Tuning a minibinder against an SDR family oxidoreductase

An exposed strand offers backbone groups to hydrogen-bond with, but water satisfies them too, so a partner must also fit the surrounding side chains. On this SDR family oxidoreductase from Actinomycetes, the strand lies between helices that mix greasy patches with acidic residues.

Target sequence: MARLDTEGRALAVELAPVRVNVIQPGVIRTELWDRSVPDPEAFLHDAASALLTQRVGTPEEAAAAYLFILDNAYVTGTTLAIDGAAPPTRPPPPSTPAHALGPGTPRFG

Starting 79-residue minibinder: RSFLERLREEGAQLFLTPFPNADGSPEPRLVAVREEDGRPVLVASPDEEAARLIAAVPVEDVSASDRAELRAISDRVLQ

Modelled complex:
Amino acid sequence: MARLDTEGRALAVELAPVRVNVIQPGVIRTELWDRSVPDPEAFLHDAASALLTQRVGTPEEAAAAYLFILDNAYVTGTTLAIDGAAPPTRPPPPSTPAHALGPGTPRFG
Amino acid sequence: RSFLERLREEGAQLFLTPFPNADGSPEPRLVAVREEDGRPVLVASPDEEAARLIAAVPVEDVSASDRAELRAISDRVLQ
Repeated sequence: MARLDTEGRALAVELAPVRVNVIQPGVIRTELWDRSVPDPEAFLHDAASALLTQRVGTPEEAAAAYLFILDNAYVTGTTLAIDGAAPPTRPPPPSTPAHALGPGTPRFG
Repeated sequence: RSFLERLREEGAQLFLTPFPNADGSPEPRLVAVREEDGRPVLVASPDEEAARLIAAVPVEDVSASDRAELRAISDRVLQ
């Protein structure tokens, strides 16, 4: 169930005219992975191979999504996925640290 | 002036983004972002980790009261 979609829209209604939107990034090449997985480059390589873009996103690409919404005052109550068309996610293994996962992190499969 | 009025006056917008819990399930995080010099700047966040996930965007020091306001709004949605 797309709970974030529903919650984002409810917030947009409650807080209007303050705009509220949901951004769901996939795997983004950030320093988070250096602290979060044993082999960050192998993790990112495997994640990329599962994406339609065949690469993970960059911080600049994620930032651009925020800027688009900031610059477009007609956009509120919406959800934007920025994830390279990641496949449907599955729960991570129980031993994965919680902060090793970015929002919408694809599963190696 | 209320927290939300200040955000609007500064040109900040609210964004809800998923963030994993300890069990790997997504937990929504509400953050405030404004544009500064053509770049997004995170001006309120429940924690610094969420800011690093959105693009290594500069994070301003967020007052404890702003953090609490943001969390209160978020808790209303998340239960």

The structures described here, and all gains, losses and unchanged outcomes, were computed rather than measured. At the start, binder Leu14 and Leu16, in the first strand, paired their backbones with target Arg19, Asn21 and Ile23. A script chose the mutations, applying each set to the best sequence so far, the working design.

The first design changed binder Gly24 to Val and Gly38 to Gln. Gly24 had no lasting contact, and loop residue Gly38 grazed target Leu67. Predicted binding was weaker. Neither replacement engaged the target and the binder shifted, perhaps because it needed a glycine's backbone freedom.

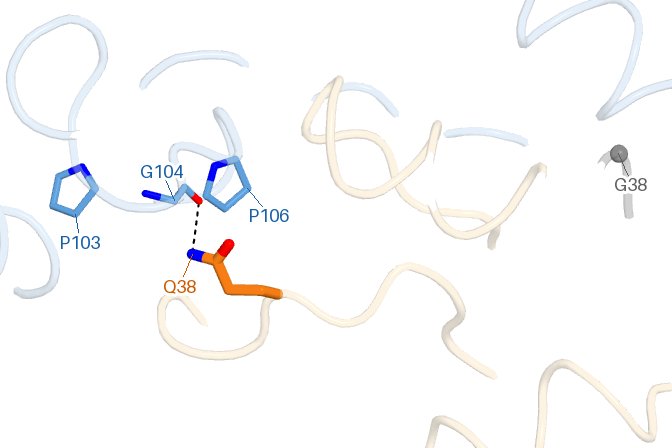
Binder Gly38 to Gln near target Pro103 and Pro106, with the earlier binder overlaid on the new pose (old side chain gray, new orange, target blue). Each close-up shows one of several predicted models, with close polar atoms joined by dashes; the text follows the consensus of the predictions, so the two can differ.

Binder Leu16 to Val came with Ala56 to Asp. Leu16 lay against target Leu4, Glu7 and Val22, while loop residue Ala56 was free. Computed binding hardly moved, and neither was kept. Val16 retained the backbone pairing and target Val22 but lost the helix, while Asp56 reached target Pro59, possibly compensating.

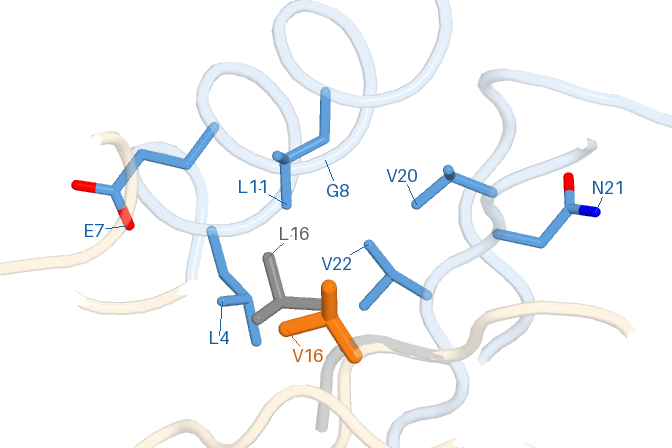
Binder Leu16 to Val among target Leu4, Glu7 and Val22.

The same binder Leu16 was then changed to Arg alone. This design was predicted to bind far worse. It had no reliable placement, probably because a long, charged side chain fitted poorly beside the paired strands, even with target Glu7 nearby.

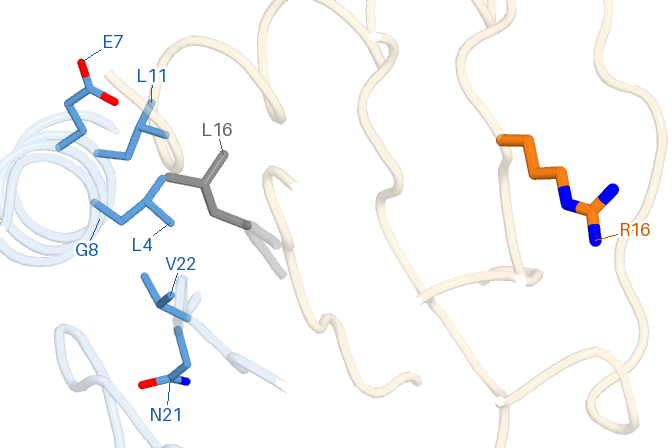
Binder Leu16 to Arg, overlaid on the earlier pose, near target Leu4, Glu7 and Val22.

Binder Glu49, in the second helix and without a steady partner, became Ser. Predicted binding was about the same, so Glu stayed. Serine found no partner either.

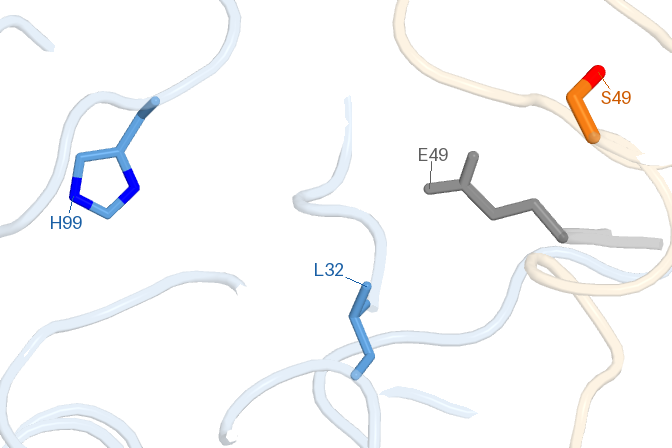
Binder Glu49 to Ser near target Leu32 and His99.

Binder Pro26 to Phe, at a second-strand position clear of the target, was paired with Gly38 to Leu, beside target Leu67. The pair came out far behind in the prediction, with no dependable complex. Both designs replacing Gly38 had now suffered, though neither isolated it.

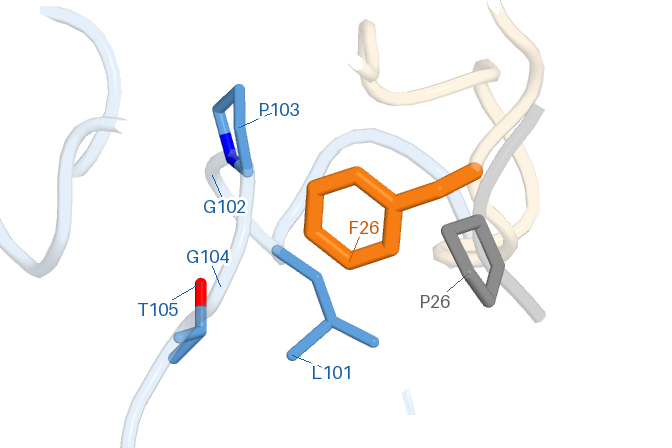
Binder Pro26 to Phe, overlaid on the earlier pose, near target Leu101 through Thr105.

Binder Arg34, which brushed target Leu70 from the second strand, became Phe. Computed binding went down sharply. The binder could not be placed confidently, which so marginal a contact does not explain.

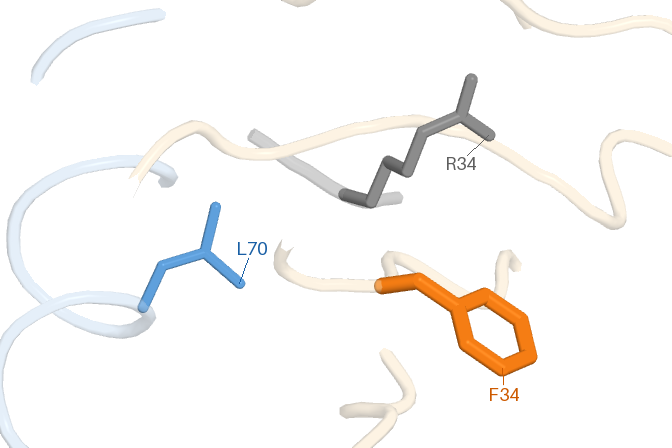
Binder Arg34 to Phe beside target Leu70.

Another design changed the noncontacting binder Pro26 to Tyr. It came out level in the prediction and was set aside. Tyr26 made no lasting contact. This tolerance of an aromatic ring suggests that Gly38 to Leu was the costlier partner of Pro26 to Phe.

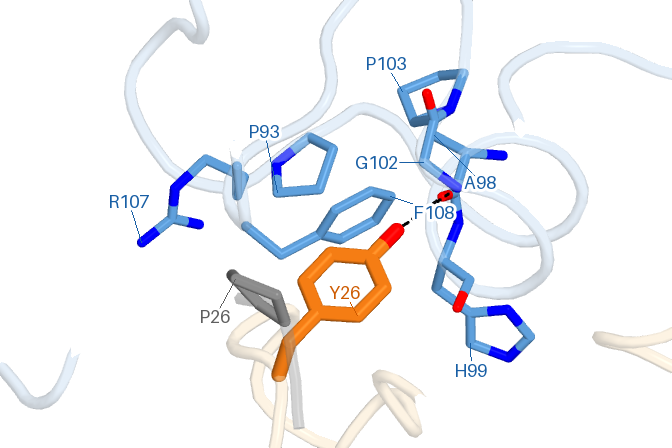
Binder Pro26 to Tyr near target His99, Pro103 and Phe108.

In the binder's sheet, Glu35 became Val and Pro40 became Ser. Both had rested on target Leu67, with Glu35 near the like charge of target Asp71 and Pro40 also on target Ala63. The design was predicted to bind more weakly. Val35 met target Leu70, but Ser40 only skimmed the helix and the binder shifted. Losing the proline's packing may have outweighed any relief of repulsion.

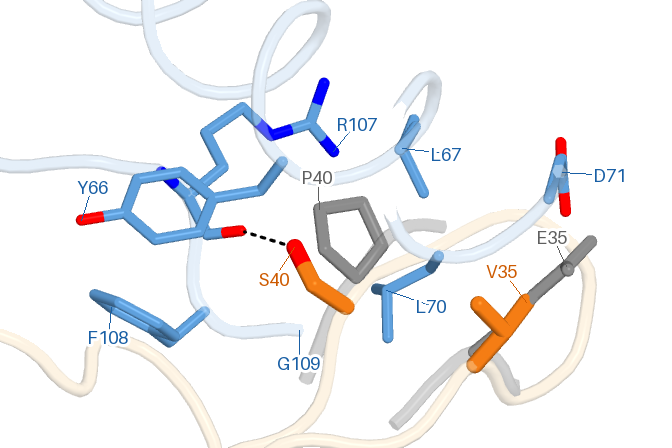
Binder Pro40 to Ser and Glu35 to Val near target Tyr66, Leu67, Leu70 and Asp71.

Binder Glu35 to Arg, at that same position by target Asp71, accompanied Leu30 to Phe, where the leucine grazed target Leu11. Computed binding went down. Arg35 did form a salt bridge with Asp71, and Phe30 settled on Leu11, but the binder moved and its Pro40 left target Ala63. The local gains may have cost the overall fit.

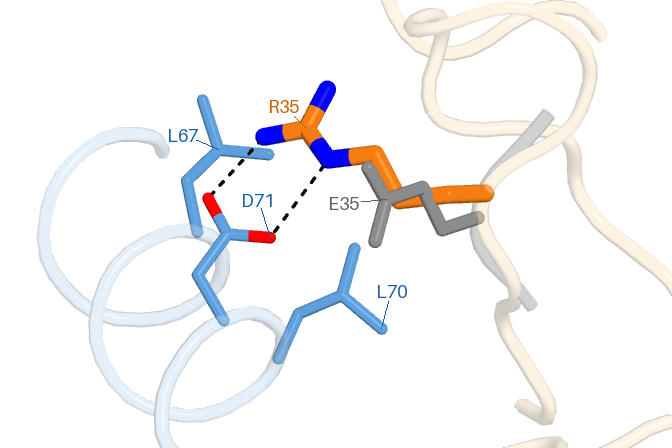
Binder Glu35 to Arg near target Leu67, Leu70 and Asp71, with the earlier binder overlaid on the new pose.

Binder Pro18, in the first strand against target Leu4 and Gln24, became Asp. This was predicted to bind better and became the working design. Asp18 made a backbone hydrogen bond with target Gly109, and the binder's helices gained contacts with target Leu11 and Leu15. Proline lacks an amide hydrogen, so restoring one on the pairing strand may have mattered more than the charge.

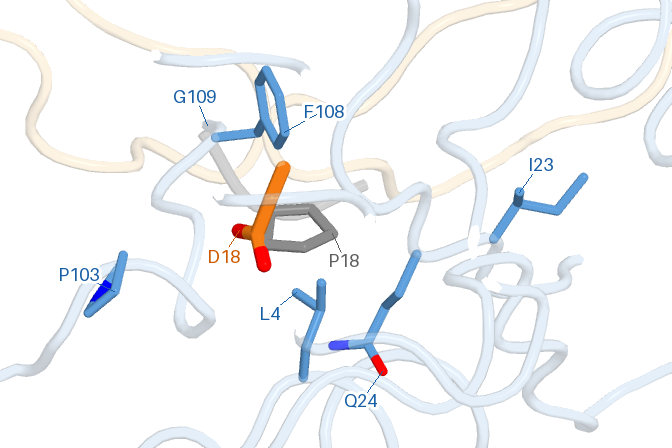
Binder Pro18 to Asp near target Leu4, Ile23, Gln24 and Gly109.

Binder Leu78, in the third helix against target Glu7, was changed to Asn. The mutant came out behind in the prediction. Asn78 only brushed target Arg3, and packing on target Leu11 and Leu15 thinned, suggesting that leucine helped seat this flank.

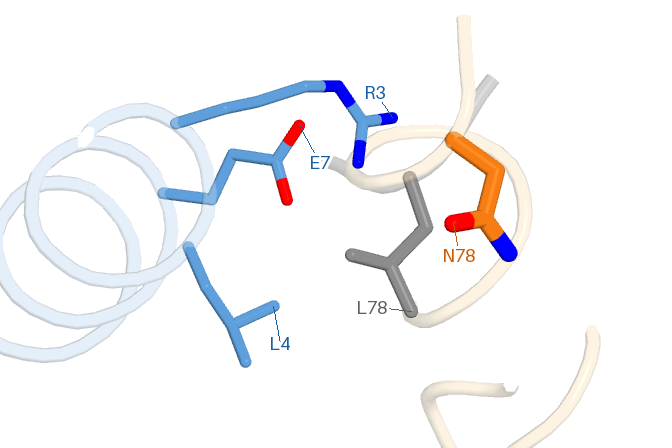
Binder Leu78 to Asn near target Arg3, Leu4 and Glu7.

One design combined binder Val33 to Leu, Glu49 to Arg, Ile54 to Leu and Leu70 to Ile. In the working design, Val33 touched target Tyr66, Glu49 now formed a salt bridge with target Arg35, Ile54 touched target Ala62 and Tyr66, and binder Leu70 had no steady contact. Predicted binding was stronger, and all four were kept. Leu33 spanned target Tyr66 and Leu70, Leu54 stayed on Tyr66, and neither Arg49 nor Ile70 held a contact. Wider hydrophobic coverage may have helped, but no single mutation can be credited.

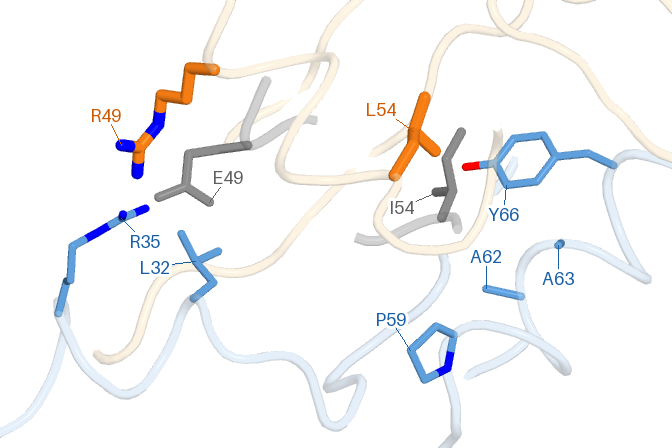
Binder Ile54 to Leu and Glu49 to Arg near target Leu32, Arg35, Ala62 and Tyr66.

Binder Leu14, on the paired strand over target Val18 and Val20, became Glu. Computed binding fell steeply. No convincing complex emerged, plausibly because burying a carboxylate against valines is expensive.

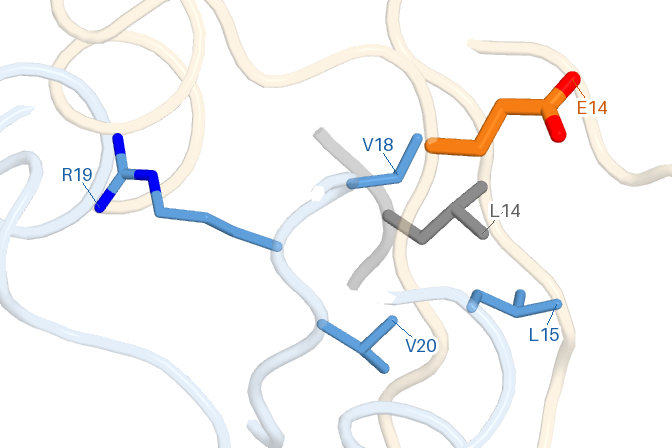
Binder Leu14 to Glu, overlaid on the earlier pose, near target Leu15, Val18 and Val20.

Binder Leu4 to Val came with Gln13 to Ser. Leu4 touched target Leu15 from the first helix, while Gln13 hydrogen-bonded to target Arg19 and the backbone of target Leu70. The pair was predicted to bind more tightly and was carried forward. Val4 kept its contact, and Ser13 held Arg19 but released Leu70. These contacts do not explain the gain.

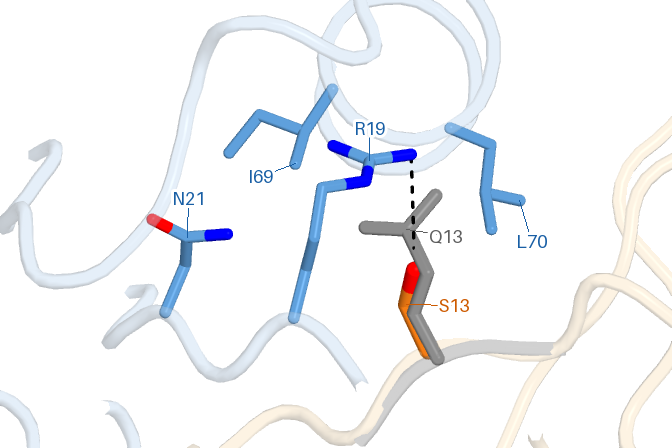
Binder Gln13 to Ser near target Arg19, Asn21 and Leu70.

Binder Leu14, over target Val18 and Val20, became Val, while loop residue Val57, on target Ala63, became Trp. Predicted binding was much weaker. Val14 preserved the backbone pairing but lost Val18, and Trp57 added target Tyr66. Position 14 may need leucine's reach as well as its greasiness, although tryptophan's bulk could also be responsible.

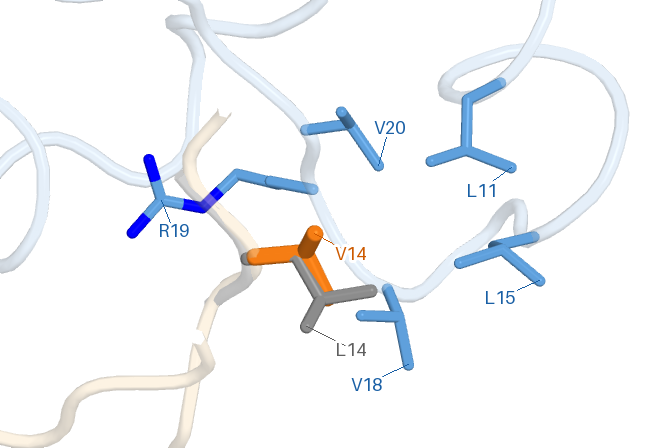
Binder Leu14 to Val near target Leu11, Leu15, Val18 and Val20.

In the binder's helices, Arg8, on target Pro17, became Gln, and Ile73, on target Leu11, became Lys. The design was predicted to bind much worse. Gln8 kept Pro17 and added target Val18, while Lys73 moved to target Leu15. Charge on this leucine patch is a plausible cause, though it was not tested alone.

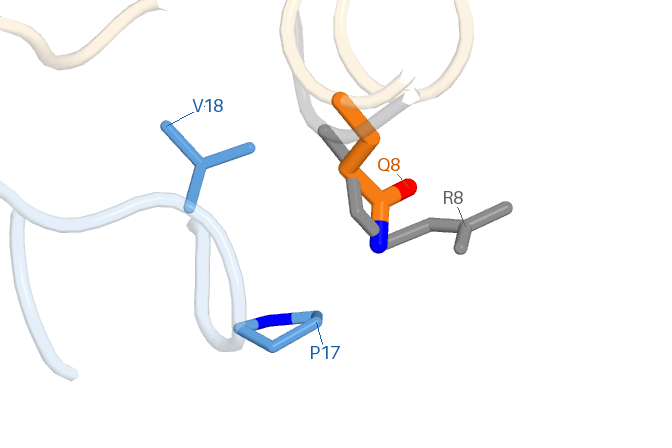
Binder Arg8 to Gln beside target Pro17 and Val18.

Binder Pro28, in the second strand against target Met1 and Leu4, became Ile. It came out ahead in the prediction and was kept. Ile28 retained only target Leu4, while binder Asp18 gained a hydrogen bond to target Gln24. Isoleucine suits strands and may have settled the sheet.

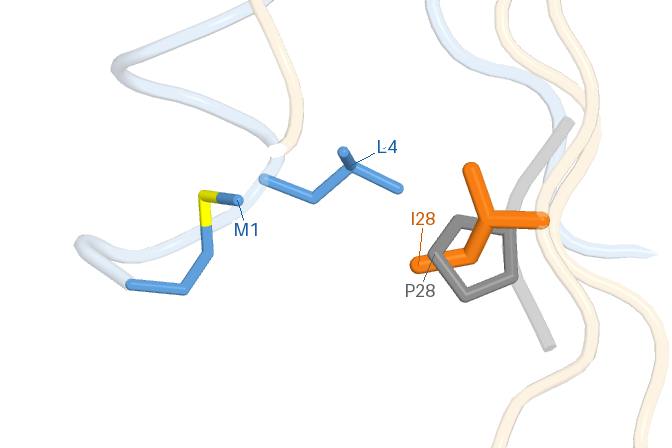
Binder Pro28 to Ile beside target Met1 and Leu4.

That design was the best overall, predicted to bind far better than the start. It carried Leu4 to Val, Gln13 to Ser, Pro18 to Asp, Pro28 to Ile, Val33 to Leu, Glu49 to Arg, Ile54 to Leu and Leu70 to Ile.

Final sequence: RSFVERLREEGASLFLTDFPNADGSPEIRLVALREEDGRPVLVASPDERAARLLAAVPVEDVSASDRAEIRAISDRVLQ

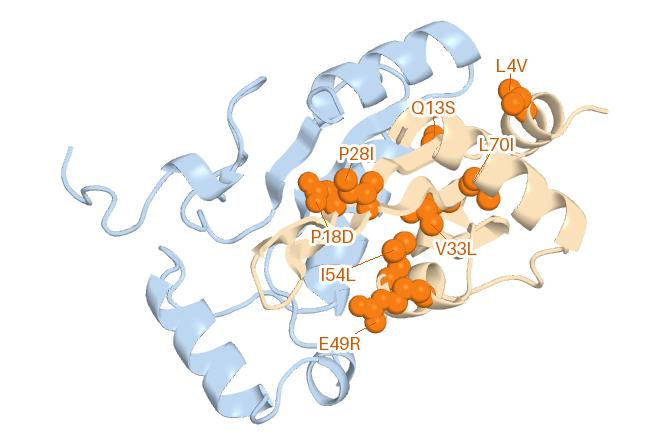
The final complex, with the target pale blue, the binder pale orange and the mutated side chains as orange spheres.

The predictions favor a binder strand paired along target Arg19 to Ile23 and lined with hydrophobic side chains: leucine at 14, leucine or perhaps valine at 16, and Phe15, never varied, against target Ile23, Tyr66, Ile69 and Leu70. They prefer Asp18 and Ile28 to the binder's original strand prolines, the only gains traced to single mutations. On the flanks they favor nonpolar packing, with binder Leu33, Pro40 and Leu54 on the helix bearing target Tyr66, and binder Ile73 and Leu78 toward the helix bearing target Leu11.

They disfavor Glu at binder position 14, Arg at 16, Phe at 34 and Asn at 78. Less certainly, they argue against shortening Leu14, charging position 73 or replacing Gly38 or Pro40. Overall, preserving strand pairing and hydrophobic fit appeared to matter more to predicted binding than making salt bridges.